Nanobody recognition of a bacterial DUF4258 domain-containing protein

The site on this bacterial DUF4258 domain-containing protein posed a problem of mixed chemistry. A helix presented charged side chains, the neighboring strands offered aromatic and aliphatic ones, and the surrounding loops added backbone polar groups and further charges. A nanobody had to complement all of these while paying the cost of stripping water from them.

Target sequence: MEIIYRQHAIKRMHERGISEEEIEQAIASGAVIENYPNDTPFASALLLGMAGARAIHVVFADDFQDDIRIIITVYVPDCTIWNEDLKTRRQI

Starting nanobody: QVQLQESGGGLVQAGGSLRLSCVASGRTIERDETVWFRQAPGKERKFVAAIVLGQPFYAESVKGRFTISRDNAKNTVHLQMNSLKPEDTAVYYCHSESLTSFSEYWGKGTQVTVSS

Co-folded model of the target and the binder:
Amino acid sequence: MEIIYRQHAIKRMHERGISEEEIEQAIASGAVIENYPNDTPFASALLLGMAGARAIHVVFADDFQDDIRIIITVYVPDCTIWNEDLKTRRQI
Amino acid sequence: QVQLQESGGGLVQAGGSLRLSCVASGRTIERDETVWFRQAPGKERKFVAAIVLGQPFYAESVKGRFTISRDNAKNTVHLQMNSLKPEDTAVYYCHSESLTSFSEYWGKGTQVTVSS
Repeated sequence: MEIIYRQHAIKRMHERGISEEEIEQAIASGAVIENYPNDTPFASALLLGMAGARAIHVVFADDFQDDIRIIITVYVPDCTIWNEDLKTRRQI
Repeated sequence: QVQLQESGGGLVQAGGSLRLSCVASGRTIERDETVWFRQAPGKERKFVAAIVLGQPFYAESVKGRFTISRDNAKNTVHLQMNSLKPEDTAVYYCHSESLTSFSEYWGKGTQVTVSS
């Protein structure tokens, strides 16, 4: 499966200091924590993964016809927004 | 027909507060990344704040003073602006971009003027 990055994702990687290597590590060992099956043209998902000690949220979509994974955006989850497991949002 | 409509701008004294709203119609923006930009006369448009999947991001110049939030029930993104300074004077634009379909939309802008 080839990984491609939207231009939007490349901009956020630069702004947020997240490298392609960190994203690949996060994807390799991470888990999907939310699914967005109604997204078009492809269903998308939110993945939580680790690059070393650093937690990363990766939003991606898979095009199974062309065997590609599209990286849509990335960020480091904010512990004031996300619970300690970084999988669900805090209720305040 | 997709539209973004900003409101809440105006004239305020330094140290004051304003609350901007960006109301979307024609599509749900819950799954978008929504960004506030601002543009002072003769300057390029600059990033202010963004929200995606509930997570906010801020330009360093506004961090701690501005808060972005999204109300999915009203299909609206807000920018609460506190401790306003004259350098915050600009037209503020709402931009919303679909995470998956490459569609993007701009509002017409709302003027914020901060007097000393």

All complexes of target and binder were modeled, so the structures and binding outcomes were predictions, not measurements. Residues were numbered sequentially along each chain, without an antibody numbering scheme.

At the start, the binder's CDR1 reached target Y36 and the helix bearing H8, R12 and R16. CDR2 lay around target Y75, and CDR3 met R6, H8 and I72. Each mutant was made from the current lead, initially the starting nanobody, and its replacements were carried forward only if it outperformed that lead.

1. The first mutant combined Q55R and F57E in CDR2. Binder Q55 had hydrogen-bonded to target W82 and the backbone of V76 and D78, while F57 lay against target R16 and Y75. The mutant was predicted to bind far worse. No reliable complex emerged, so lost hydrogen bonds and lost packing were both plausible causes.

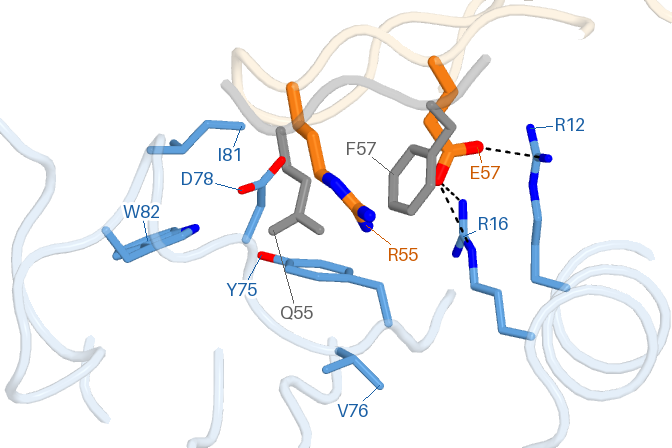
Q55R and F57E near target R16, Y75, V76, D78 and W82, with old side chains gray, new ones orange and target residues blue. The close-ups each come from a single predicted structure, whose polar contacts are dashed; a bond that most other predictions lack is treated as absent in the text.

2. R31Y in CDR1 was paired with F102L in CDR3. Binder R31 had touched target Y36, formed a salt bridge with D39 and hydrogen-bonded to S44, while F102 rested on target R6. The pair was predicted to be neutral and was not kept. Y31 lay against target Y36, N38 and D39, and L102 still met R6, suggesting that other side chains could supply comparable packing.

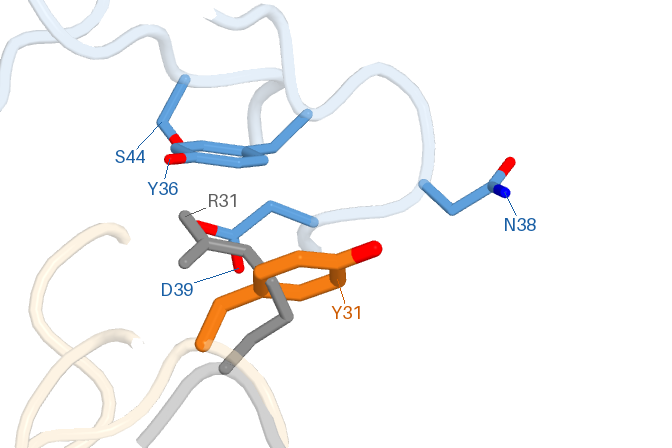
R31Y with target Y36, N38, D39 and S44.

3. F57D put a short carboxylate in place of the ring that had contacted target R16 and Y75. The predicted effect was negative, and the binder could not be placed with confidence. Although an arginine was nearby, any attraction may have been too weak to repay the cost of dehydrating an acid beside Y75.

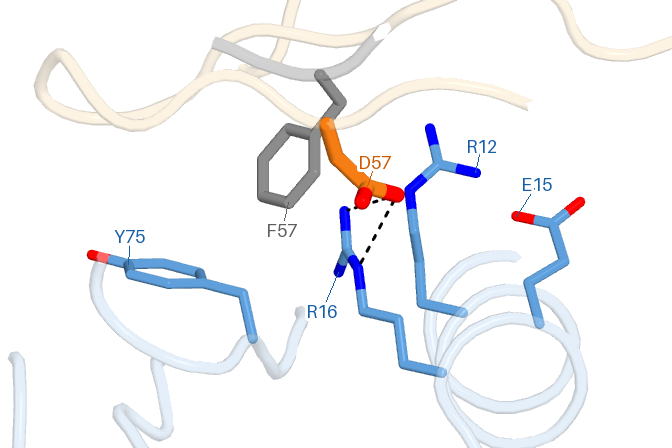
F57D with target R12, E15, R16 and Y75.

4. V52S in CDR2 accompanied E97I in CDR3. Binder V52 had touched target Y75, and E97 had formed a salt bridge with target R6 and a hydrogen bond to H8. This mutant underperformed in silico. Without a dependable model, the loss of a nonpolar contact could not be separated from the change at position 97.

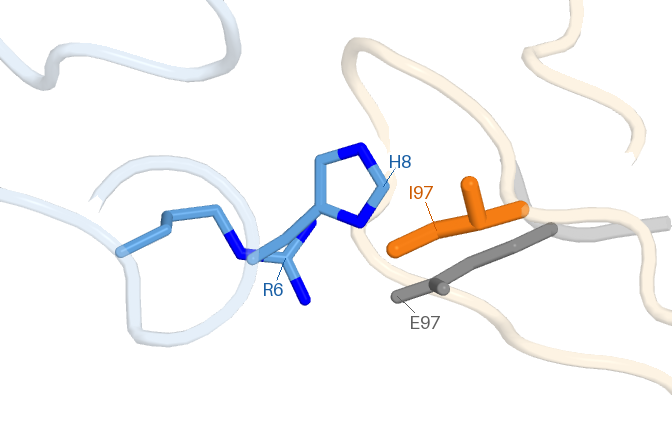
E97I with target R6 and H8.

5. E97F and S101D both altered CDR3, replacing the glutamate that engaged target R6 and H8 and a serine that only grazed T40 and P41. The mutant was predicted to bind better and became the current lead. F97 packed against target H8, binder F102 gained contact with I72, and T100 hydrogen-bonded to D39, although binder E33 lost its salt bridge to R12. D101 remained peripheral. Ring packing against histidine was a plausible explanation, but neither replacement was tested alone.

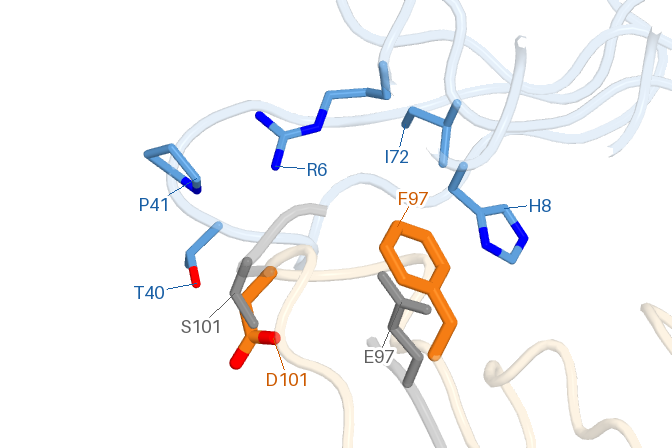
E97F and S101D with target R6, H8, T40, P41 and I72.

6. A50V and L53G came together in CDR2. Binder A50 had scarcely reached target R16, whereas L53 packed against target L46 and hydrogen-bonded through its backbone to R89. The combination was predicted to be strongly deleterious, and no convincing complex formed. Glycine removed a hydrophobic side chain and may have loosened the loop, though the added bulk of valine could also have been responsible.

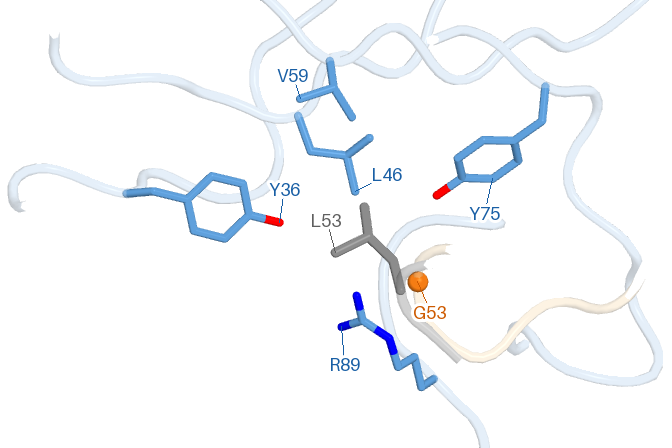
L53G with target Y36, L46, V59, Y75 and R89.

7. F57T exchanged the ring lying against target R16 and Y75 for a small, branched side chain. It was predicted to boost binding and was carried forward. T57 kept the R16 contact but not the one with Y75, while binder F47 in the framework reached target E15, and Q55 gained a hydrogen bond to D78. A smaller, uncharged residue perhaps let the nanobody settle closer to the helix.

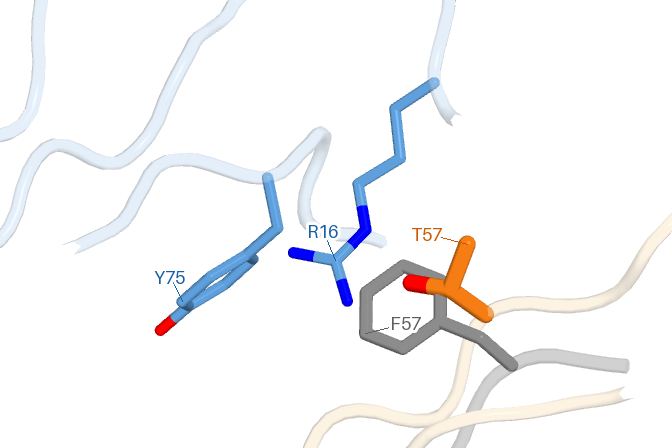
F57T with target R16 and Y75.

8. L53P and Q55G changed the CDR2 residues that had engaged target L46 and R89 on one side and Y75, P77, D78 and W82 on the other. The mutant underperformed by a wide margin in silico and gave no trustworthy pose. Proline may have distorted the backbone, and glycine could not have reproduced the glutamine's side-chain hydrogen bonds.

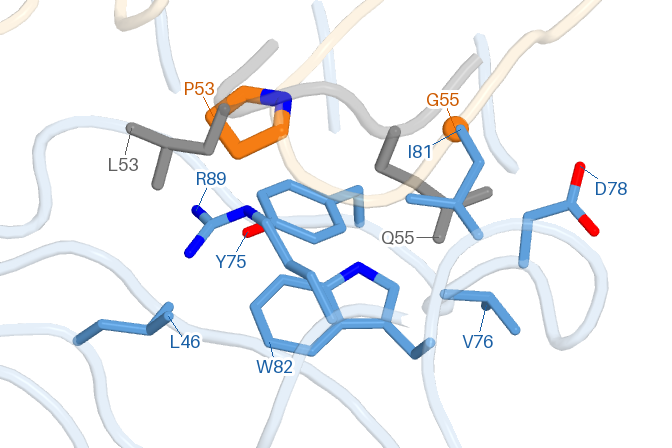
L53P and Q55G with target L46, Y75, D78, W82 and R89.

9. A50V was next made alone, enlarging the alanine that just brushed target R16. It was predicted to diminish binding sharply. No reliable complex was available to show why, but the position may have had room only for a small side chain. A residue with little target contact was evidently not always free to vary.

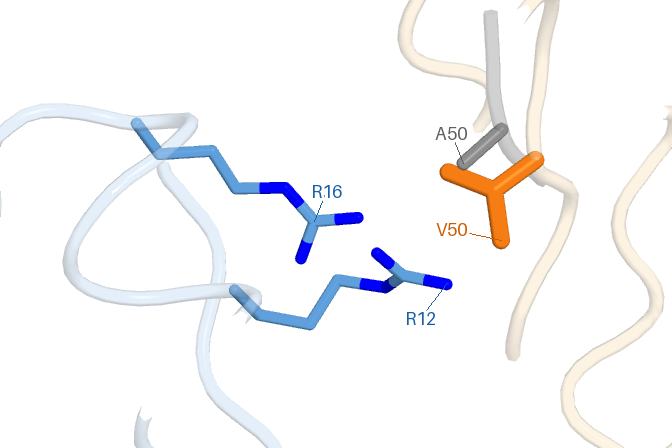
A50V with target R12 and R16.

10. F97T and T100M were combined in CDR3. Binder F97 had packed against target H8 and I72, and T100 had hydrogen-bonded to D39 and, backbone to backbone, to T40. The predicted effect was strongly negative. T97 hardly reached target R6 and H8, while M100 touched D39 without either hydrogen bond. Reduced packing and lost polar anchoring probably shared the blame.

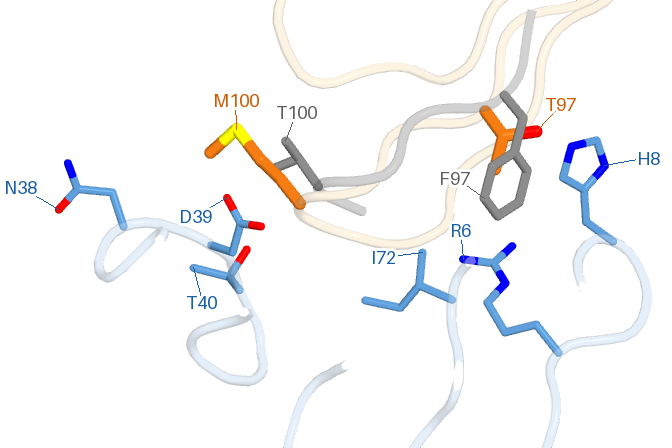
F97T and T100M with target R6, H8, D39, T40 and I72.

11. L99F and D101Y introduced aromatic rings into CDR3, where L99 had rested on target T73 and D101 had skimmed T40. The mutant was predicted to bind much worse. Yet F99 packed against target V59 and I72, and Y101 formed a backbone hydrogen bond with T40. These apparently reasonable contacts did not explain the result.

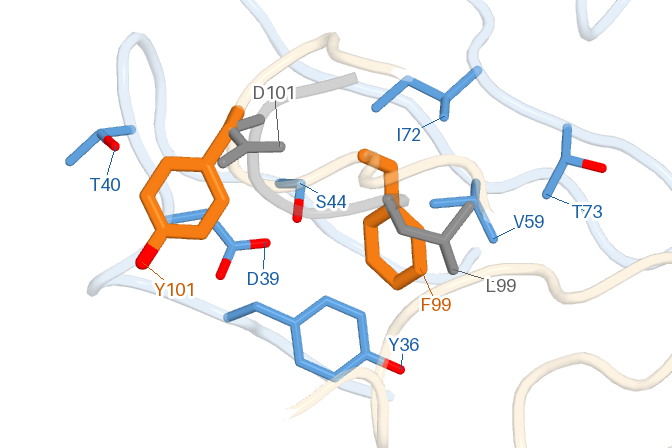
L99F and D101Y with target T40, V59, I72 and T73.

12. L99R and F102Q put polar side chains in place of the leucine touching target T73 and the phenylalanine touching R6 and I72. Together they were predicted to be highly deleterious. The binding geometry was left uncertain, but both replacements removed nonpolar surface that had probably helped CDR3 sit on the target's strand.

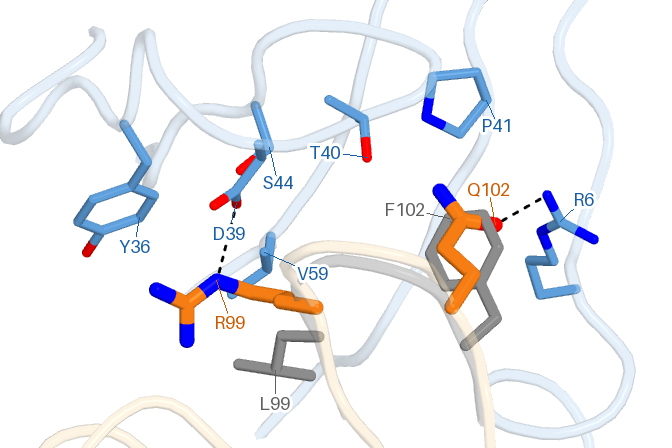
L99R and F102Q with target R6, Y36, D39, S44 and V59.

13. Q55R was combined with T100N. Binder Q55 had hydrogen-bonded to target D78 and W82, and T100 to D39 and T40. This mutant underperformed badly in silico. R55 formed a salt bridge with target E34 and N100 hydrogen-bonded to T40, but the nanobody shifted, separating binder L53 from target L46 and R89, and T57 from R16. The new ion pair apparently could not compensate for the disrupted CDR2 arrangement.

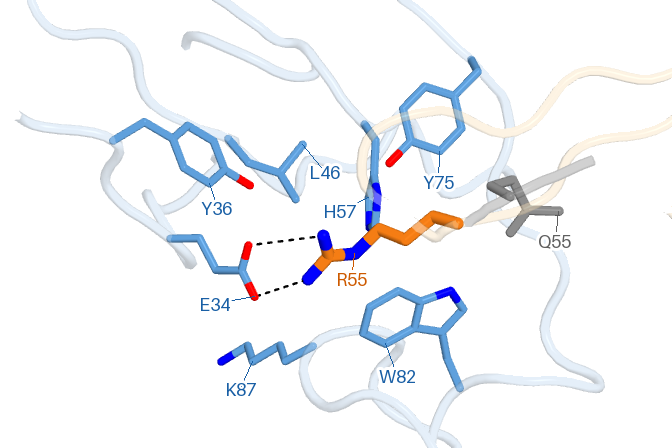
Q55R with target E34, Y36, L46, Y75 and W82.

14. T57I and F97G replaced the threonine against target R16 and the ring against H8 and I72. The pair was predicted to diminish binding greatly. I57 touched both R16 and Y75 of the target, whereas G97 made no persistent contact and binder T100 lost its hydrogen bond to D39. The contacts pointed toward the missing ring, although this mutant did not separate the two effects.

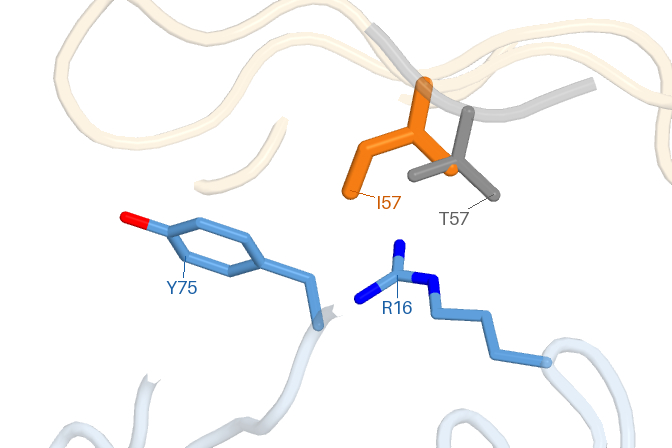
T57I with target R16 and Y75.

15. R31L was paired with T57I. Binder R31 had lain against target Y36 and formed a salt bridge with D39, while T57 touched R16. The mutant outperformed the current lead in silico and took its place. L31 retained the Y36 contact without the salt bridge, and I57 spanned target R16 and Y75. Isoleucine plausibly kept the compact branching of threonine while restoring nonpolar contact with the tyrosine.

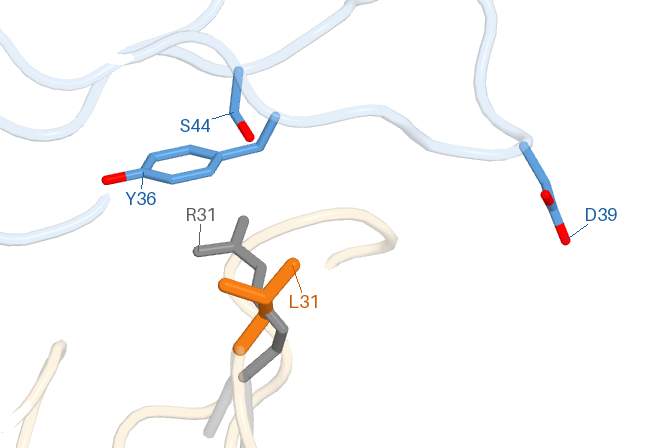
R31L with target Y36, D39 and S44.

16. L31R returned arginine to the position where leucine touched target Y36. The replacement was predicted to be neutral, so leucine stayed. R31 kept the Y36 contact and recovered the salt bridge with target D39, which thus seemed to bring little net benefit. This reversal also implied that T57I had supplied most of the preceding gain.

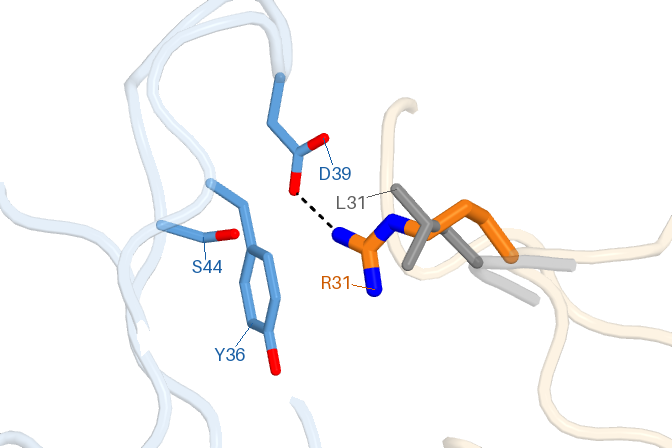
L31R with target Y36, D39 and S44.

17. F102K placed a positive charge where the CDR3 ring had packed against target R6 and I72. The predicted effect was large and negative. K102 found no lasting partner and the nanobody moved, losing contacts between binder L31 and target Y36 and between binder F47 and target E15. Lost nonpolar packing, perhaps compounded by repulsion from R6, was the likely cause.

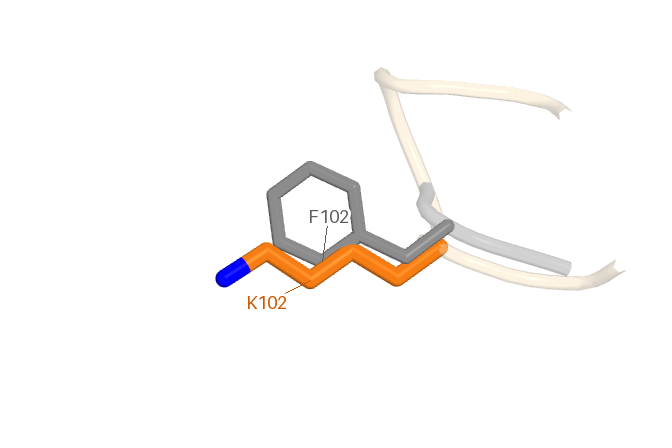
F102K, with the previous binder superimposed on the mutant's pose.

18. L31P introduced proline at the CDR1 position resting on target Y36. The mutant was predicted to bind far worse. P31 made no stable target contact, binder L53 also lost Y36, and L99 lost a backbone hydrogen bond to target S44. Arginine, tyrosine and leucine had all reached Y36, whereas proline probably lacked the reach and constrained the loop.

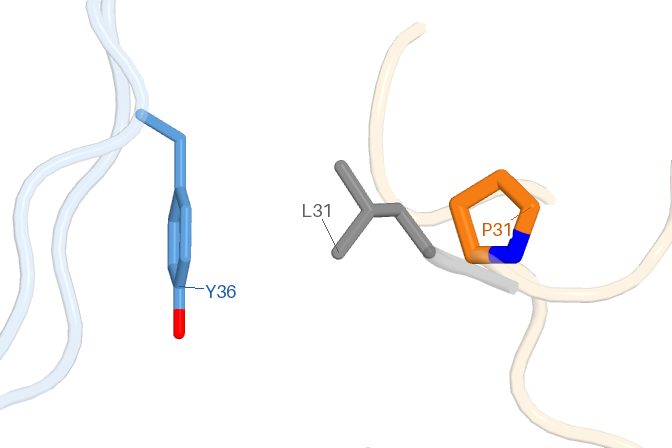
L31P with target Y36.

The best design overall was mutant 15, which carried R31L, F57I, E97F and S101D relative to the start. It was predicted to bind far better than the starting nanobody, and its interface was modeled with confidence.

Final sequence: QVQLQESGGGLVQAGGSLRLSCVASGRTIELDETVWFRQAPGKERKFVAAIVLGQPIYAESVKGRFTISRDNAKNTVHLQMNSLKPEDTAVYYCHSFSLTDFSEYWGKGTQVTVSS

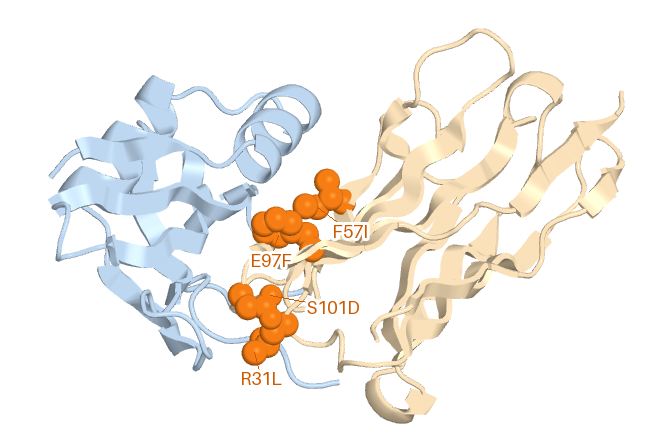
The final complex, with the target pale blue, the binder pale orange and side chains that differ from the start as orange spheres.

Taken together, the predictions favored uncharged packing, even beside the target's charged residues. In CDR3, that meant phenylalanine at 97 against target H8, leucine at 99 against T73, and a hydrophobic residue at 102 against R6 and I72. In CDR2, they favored a branched residue at 57, preferably isoleucine, across target R16 and Y75, alongside V52 on Y75 and L53 on Y36 and L46. Binder position 31 accepted varied side chains that reached target Y36.

The favored design also kept specific polar contacts: binder Q55 with target W82 and the backbone of V76 and D78, the backbone of binder T100 with target N38, and binder E33, which was never varied, with target H8, R16 and T73. The predictions argued against valine at 50, an acid at 57, lysine at 102 and proline at 31. On the weaker evidence of paired replacements, they also discouraged shrinking F97 or disturbing V52, L53, Q55, L99 and T100.